# Editing a minibinder against a Kingella DUF1415 protein

A proline sits in a strand of our target, with phenylalanines and acidic helices nearby. The target is a DUF1415 domain-containing protein from Kingella, and the binder is a helical miniprotein of 63 residues. All structures and outcomes here are computed rather than measured, so they may be mistaken.

Target sequence: MPHNPQPYLQATTEWLEKAVIGLNLCPFAKAPHNKGQIRIHVSFAKHLDAFLEDVDAEIRRLLDTPAETLETTLLVCATLFDDFLIFNDMLDAAEQAIEDNGATGIVQIAPFHPQFQFDGTDVDDIGNYTNRSPYPTLHFIREDSIEKAAQAFPDPAVIFERNIETLQKIGREGWEKLGISGCPIHHDKESAS

Starting binder: MSFFAEVMREVFSENEGLSEKEMLRAVRRALRQKYGSLLMTRKLRKEFEELFEEHWEAYLESR

Backbone model:
Amino acid sequence: MPHNPQPYLQATTEWLEKAVIGLNLCPFAKAPHNKGQIRIHVSFAKHLDAFLEDVDAEIRRLLDTPAETLETTLLVCATLFDDFLIFNDMLDAAEQAIEDNGATGIVQIAPFHPQFQFDGTDVDDIGNYTNRSPYPTLHFIREDSIEKAAQAFPDPAVIFERNIETLQKIGREGWEKLGISGCPIHHDKESAS
Amino acid sequence: MSFFAEVMREVFSENEGLSEKEMLRAVRRALRQKYGSLLMTRKLRKEFEELFEEHWEAYLESR
Repeated sequence: MPHNPQPYLQATTEWLEKAVIGLNLCPFAKAPHNKGQIRIHVSFAKHLDAFLEDVDAEIRRLLDTPAETLETTLLVCATLFDDFLIFNDMLDAAEQAIEDNGATGIVQIAPFHPQFQFDGTDVDDIGNYTNRSPYPTLHFIREDSIEKAAQAFPDPAVIFERNIETLQKIGREGWEKLGISGCPIHHDKESAS
Repeated sequence: MSFFAEVMREVFSENEGLSEKEMLRAVRRALRQKYGSLLMTRKLRKEFEELFEEHWEAYLESR
């Protein structure tokens, strides 16, 4: 079902609840999720230019919508960026779109990808799972939300280090027990049959 | 603060002939690759920008 967003929404919501919130990987996610303030939008863009139009639209939606209605957005790519290096190249353009839309200092982007790999790690290092989503995903976060959360976590490196320790503590077995359906190798597994 | 300086030293040492904008992009990319997220408060953003300007000025003087 190439135009059906429901499988992507389901997988992303499951990951958000079980991993991101359940393991406290992003301190910015729990409150807005509980308040229904997270938008999850699936892009079916077939080319980079069309995807960057979706990026522009989501940035402008956040600028134009009060935070109590829409605190944050997950933009999920159904159709592009299976290759992690190509995803990383796209992130340079997505960051430029923040500036081009006048959103510098207002909105920031955090990346998630099924094959996310921190520099200097082996592909199988469990710490890489802090940023492994079922599908390539951009998290658009308001700077005001970062400021509020930073009252408890002023140093991004503290969050990074605690997330790595969390994944190391639960290990691969703990990750698998979460029951998240996304698999980095088989993220579109249903289409193979 | 100190992880900013570490990343900047590494990026500046590995790249030659880049414009300021290209070097800033390279530093941002390196931070993203090492930490996954560049989520910064306004205070941290100002610290990053000031430190980048210091490294850029030193780089220009060494040419």

Each mutant is made from the running best, initially the starting binder, and compared with it.

## Gly36 to Leu

Q: Binder loop residue Gly36 grazes target Pro111, Phe116, Phe118 and Asn131. Is a Leu mutant predicted to bind more weakly or more strongly?

A: More weakly, the prediction says. Leu presses against Pro111, Phe116 and Asn131, but the loop may need glycine's small size or flexibility. Gly36 stays.

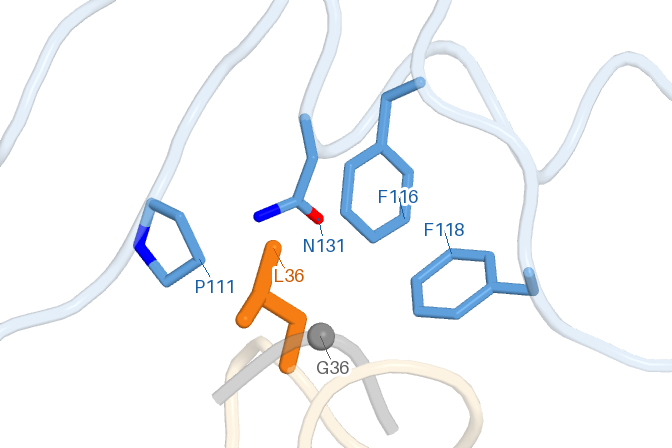
Gly36 to Leu, old residue gray and new orange, with target Pro111, Phe116, Phe118 and Asn131 in blue. Throughout, dashed lines are the polar contacts of just the one model drawn; a bond that most other predictions lack is treated as absent in the text.

## Tyr35 to His, Leu39 to Val

Q: Tyr35, in binder helix 2, rests on target Phe160, and loop residue Leu39 on target Phe28, Ile141 and Ile146. Is His35 with Val39 an upgrade?

A: No, more of a predicted sidegrade, and neither is kept. His only brushes Phe118 and Phe160, and Val retains just Ile146. New contacts, including a salt bridge from binder Lys34 to target Asp119, may compensate.

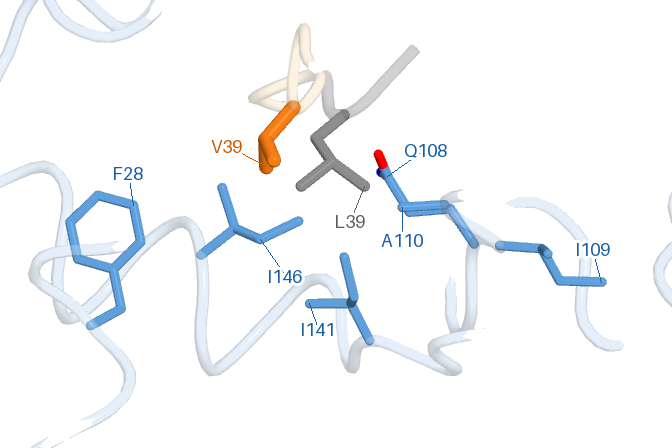
Leu39 to Val, with target Phe28, Ile141 and Ile146.

## Arg32 to Gln

Q: Arg32, in helix 2, touches target Leu91 and Pro111, hydrogen-bonds to Asn88's backbone and salt-bridges Asp92 and Glu95. Could you tell me whether Gln loses or gains predicted affinity?

A: It loses predicted affinity and is dropped. Only the Pro111 contact survives, probably because Gln is shorter and uncharged.

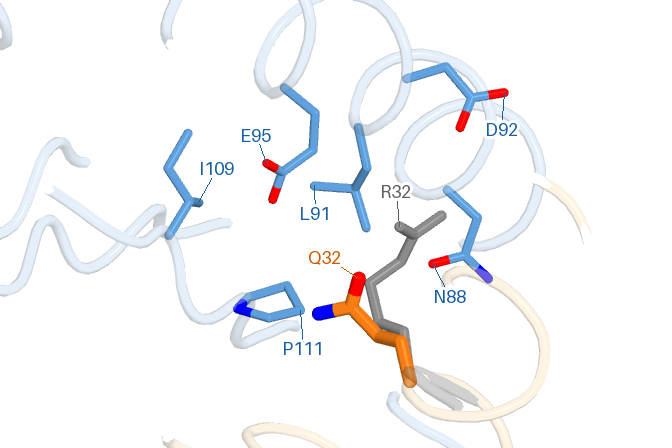
Arg32 to Gln, with target Leu91, Asp92, Glu95 and Pro111.

## Arg32 to Ala, Arg42 to Lys

Q: Arg42, in helix 3, lies against target Glu143 and salt-bridges Asp144 and Glu147. Would Lys here, with Ala replacing Arg32, be a step backward?

A: Yes, predicted binding worsens greatly, and the pair is dropped. The binder cannot be placed reliably, so no contacts explain this, though losing Arg32 is a plausible cause.

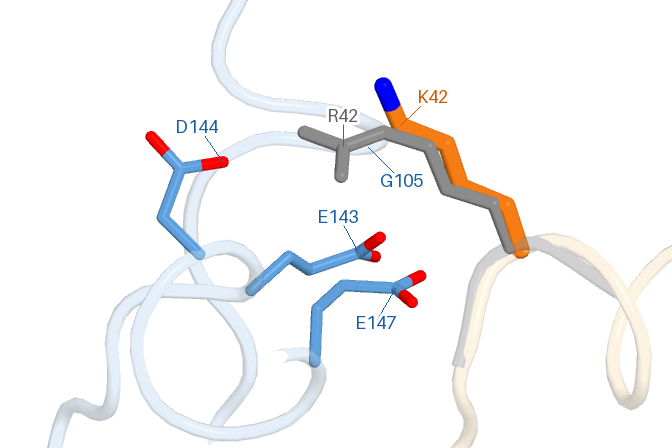
Arg42 to Lys, with target Glu143, Asp144 and Glu147.

## Arg32 to Lys, Gly36 to Ile

Q: Binder Arg32 and Gly36 both border target Pro111. Does Lys32 with Ile36 strengthen or weaken the modelled complex?

A: It weakens the modelled complex severely, leaving no trustworthy placement, and is discarded. Keeping the positive charge does not rescue this pair, but we cannot divide the blame.

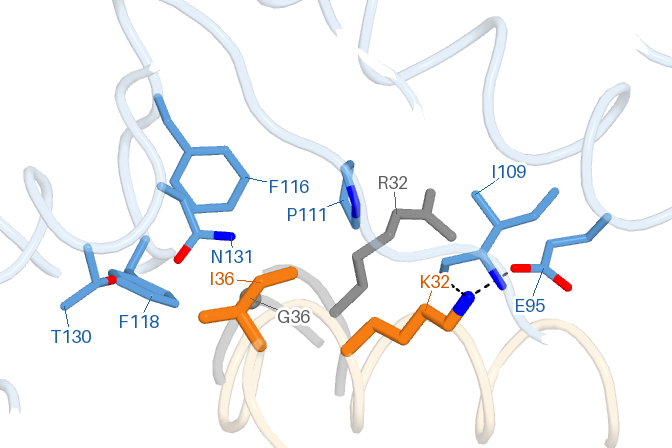
Arg32 to Lys and Gly36 to Ile, with target Glu95, Pro111 and Phe116.

## Arg42 to Lys

Q: Now only Arg42, the partner of target Asp144 and Glu147, becomes Lys. Is predicted binding weaker or stronger?

A: Probably neither, and Arg42 stays. Lys loses the salt bridges, but its backbone hydrogen-bonds to target Glu143 and Glu147. This points to Ala32 as the main trouble in the earlier pair.

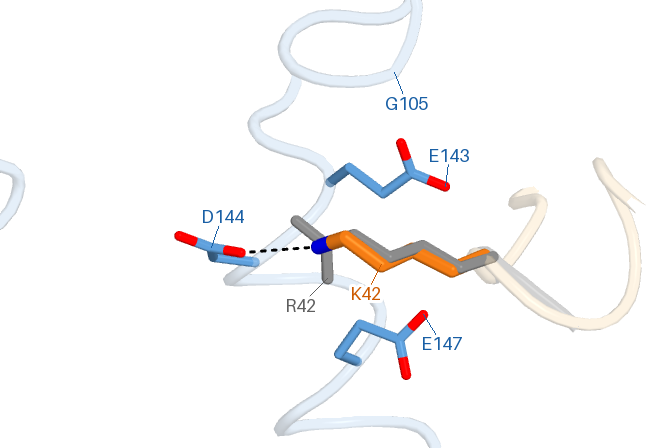
Arg42 to Lys, with target Gly105, Glu143, Asp144 and Glu147.

## Tyr35 to Leu, Arg42 to Lys

Q: Suppose Lys42 comes with Leu replacing Tyr35, which leans on target Phe160. Is that an upgrade?

A: No, a computed sidegrade, and it is set aside. Leu skims target Phe118, while Lys keeps a backbone bond to Glu147. A new salt bridge from binder Arg28 to target Glu95 may help offset lost packing.

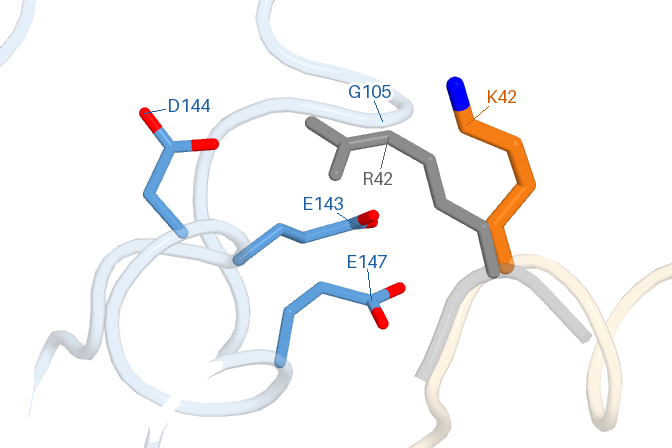
Arg42 to Lys, with target Glu143, Asp144 and Glu147.

## Arg29 to Glu

Q: Arg29, in helix 2, salt-bridges target Asp89 and Asp92. Can anyone say whether Glu loses or gains computed affinity?

A: Neither gain nor loss is predicted, so Arg29 remains. Glu finds no lasting partner, which suggests these bridges contribute little overall.

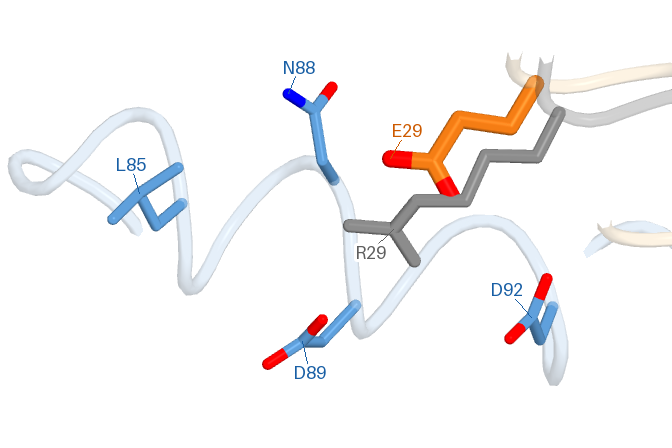
Arg29 to Glu, with target Asp89 and Asp92.

## Arg29 to Gly, Gly36 to Ala

Q: Gly replaces the salt-bridging Arg29, and Ala replaces Gly36 beside target Phe116 and Phe118. Would this be a step backward?

A: Yes, predicted binding worsens, and neither is kept. Gly29 has no stable contact, Ala36 meets those phenylalanines, and binder Arg32 loses target Asn88 and Pro111. Crowding at 36 or a glycine-loosened helix could be responsible.

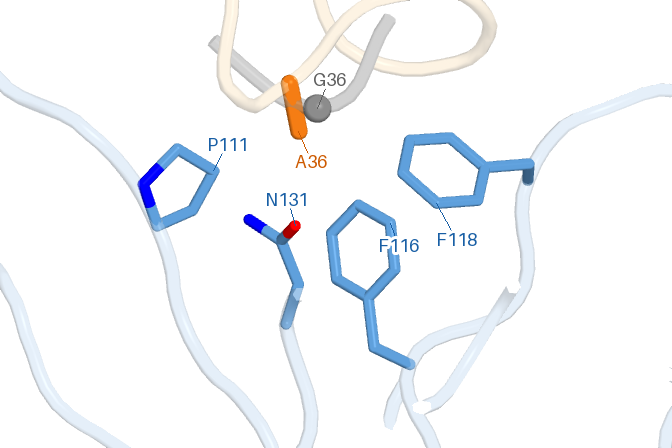
Gly36 to Ala, with target Pro111, Phe116 and Phe118.

## Gln33 to Arg

Q: Gln33, in helix 2, shares a backbone-to-backbone hydrogen bond with target Asp119. Does Arg strengthen or weaken the modelled complex?

A: It strengthens the modelled complex and joins the running best. The backbone bond persists. Binder Ser37 gains hydrogen bonds to target Pro111 and Asn131, and Lys21 to Gln96, while Arg32 and Arg42 lose some polar contacts. Positive charge may suit Asp119, but Arg33's own contacts do not explain the gain.

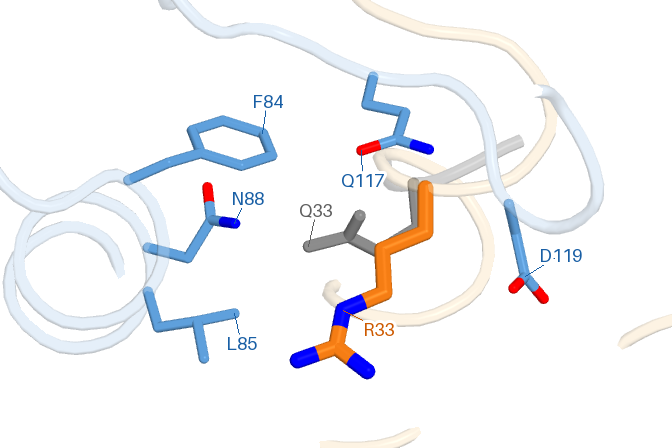
Gln33 to Arg, with target Phe84 and Asp119.

## Ser37 to Ala, Leu44 to Glu

Q: Loop residue Ser37 touches target Ala110 and hydrogen-bonds to Pro111 and Asn131; Leu44, in helix 3, touches target Pro156. Is Ala37 with Glu44 predicted to bind more weakly or more strongly?

A: More strongly, by the prediction, and both carry forward. Ala keeps Ala110 and its backbone bond to Asn131 and adds target Phe112, while Glu still meets Pro156. Nonpolar packing at 37 may help, though neither edit is tested alone.

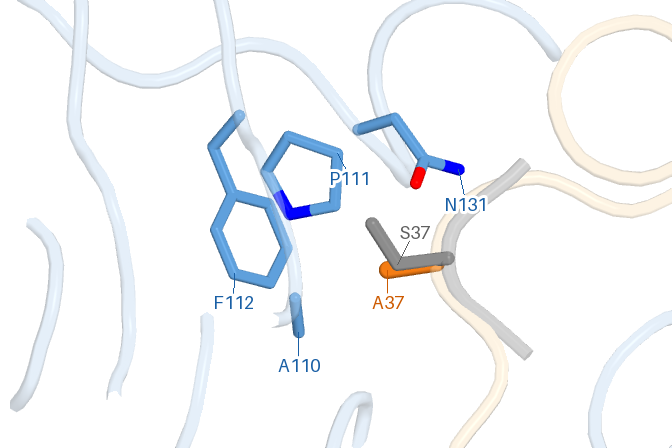
Ser37 to Ala, with target Ala110, Phe112 and Asn131.

## Leu39 to Pro

Q: Binder Leu39 now nestles among target Phe28, Ala110, Ile141 and Ile146. Is Pro an upgrade?

A: No, expect a sidegrade; Leu39 stays. Pro holds only the isoleucines, perhaps making up for lost packing by stiffening the loop.

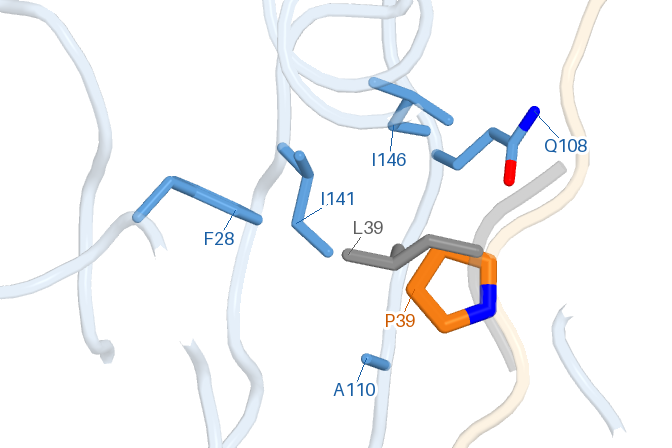
Leu39 to Pro, with target Phe28, Ala110, Ile141 and Ile146.

## Arg32 to Tyr, Lys43 to Ser

Q: Binder Arg32 now simply rests on target Leu91 and Pro111, and Lys43, in helix 3, grazes target Glu147. Could you tell me whether Tyr32 with Ser43 loses or gains predicted affinity?

A: It gains predicted affinity and becomes the running best. Tyr fits against target Phe84, Asn88, Leu91, Pro111 and Phe116 and hydrogen-bonds to Pro111's backbone, while Ser hardly reaches Glu147. A ring filling this largely nonpolar patch is a plausible reason, although the edits are not separated.

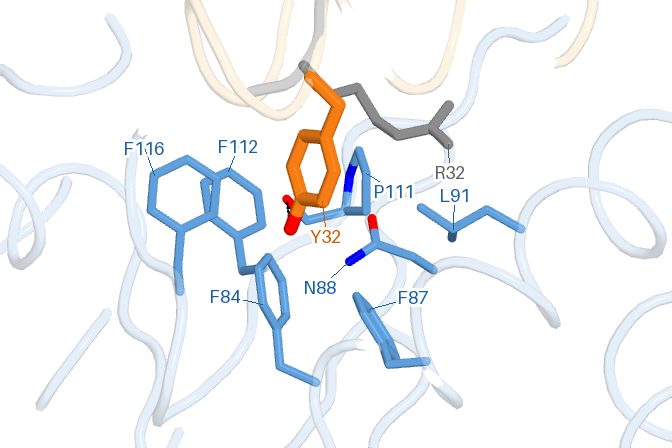
Arg32 to Tyr, with target Phe84, Leu91, Pro111 and Phe116.

## Met40 to Phe

Q: Loop residue Met40 hydrogen-bonds through its backbone to target Gln108. Would Phe be a step backward?

A: No, the prediction is more like standing still, and Met40 remains. Phe adds contact with target Pro156 and keeps the backbone bond, which presumably depends little on the side chain.

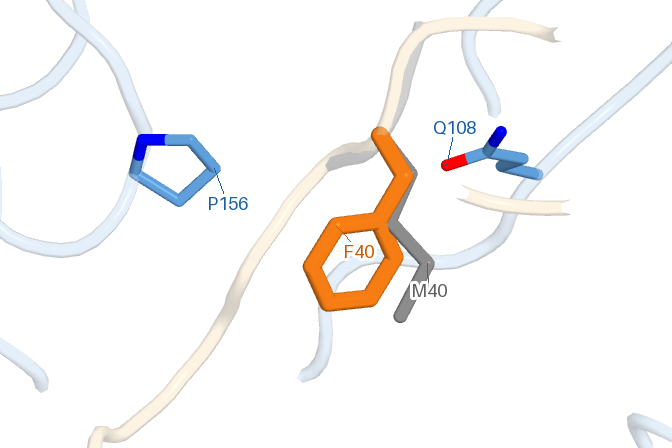
Met40 to Phe, with target Gln108 and Pro156.

## Arg33 to Gln, Gly36 to Pro

Q: Binder Arg33 now lies against target Phe84 and holds Asp119 by backbone bond and salt bridge; Gly36 skims target Phe116, Phe118 and Asn131. Does Gln33 with Pro36 strengthen or weaken the modelled complex?

A: It weakens the predicted complex greatly and is discarded. Pro presses on glycine's former neighbours, Gln loses the bonds to Asp119, and binder Tyr32 loses Phe84. Undoing a helpful edit probably costs something, and proline may also distort the loop.

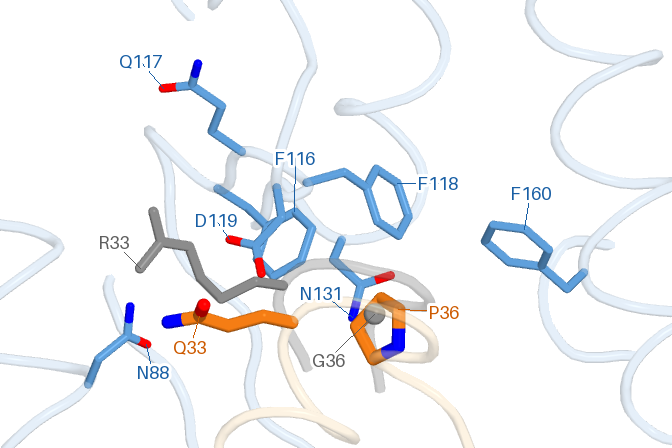
Arg33 to Gln and Gly36 to Pro, with target Phe116, Phe118, Asp119 and Asn131.

## Arg45 to Glu

Q: Arg45, in helix 3, salt-bridges target Glu143. Is a Glu mutant expected to bind more weakly or more strongly?

A: The predictions come out about equal, so Arg45 stays. Glu puts negative charge near Glu143 but hydrogen-bonds to target Gln108, which may balance the repulsion.

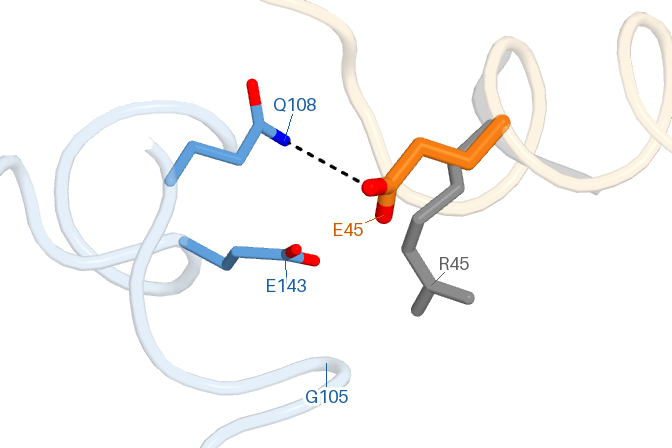
Arg45 to Glu, with target Gln108 and Glu143.

## Tyr35 to Trp

Q: Binder Tyr35 still rests on target Phe160. Is Trp an upgrade?

A: No, a predicted sidegrade, and Tyr35 stays. Trp reaches target Ala157 as well as Phe160, but extra surface here seems to bring little.

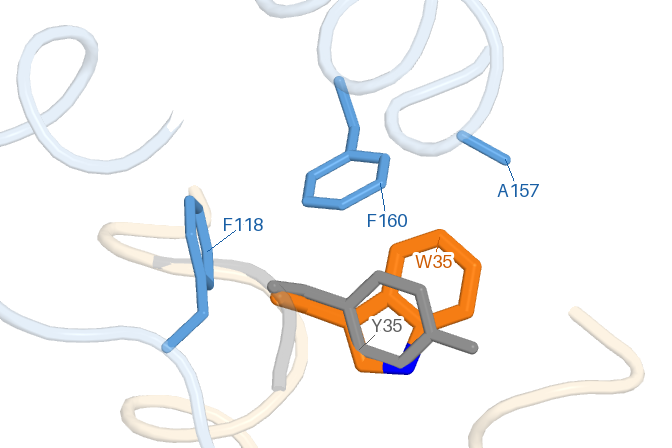
Tyr35 to Trp, with target Phe118, Ala157 and Phe160.

## What this target wants

The overall best carries Arg32 to Tyr, Gln33 to Arg, Ser37 to Ala, Lys43 to Ser and Leu44 to Glu. It is predicted to bind far better than the start, with a confidently modelled interface.

Final binder: MSFFAEVMREVFSENEGLSEKEMLRAVRRALYRKYGALLMTRSERKEFEELFEEHWEAYLESR

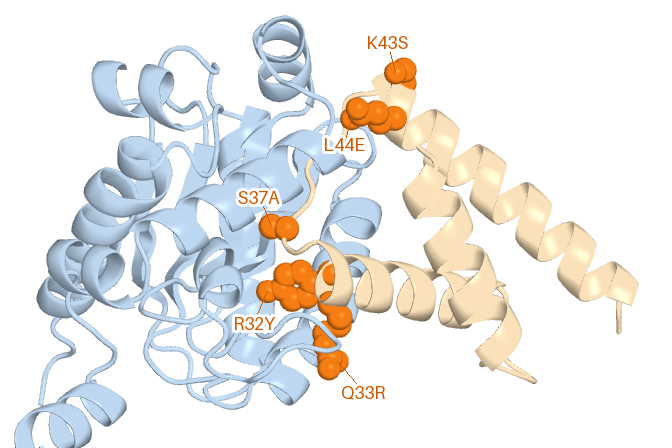
The final complex, target pale blue and binder pale orange, with side chains that differ from the start as orange spheres.

The predictions favor an interface carried by binder helix 2 and the following loop. Position 32 suits a large side chain spanning target Leu91 and Pro111, with Tyr in the best design. Position 33 favors Arg beside target Asp119. The favored loop has Gly36, a small Ala37 against target Ala110 and Phe112, and a nonpolar residue at 39 against target Ile146.

Binder positions 35 and 40 appear tolerant, and the salt bridges from 29, 42 and 45 each seem dispensable. The predictions argue against Gln at 32 and probably Ala, while Lys there remains suspect. They also discourage replacing Gly36: every mutant that does so fares worse, although only Leu is tested alone.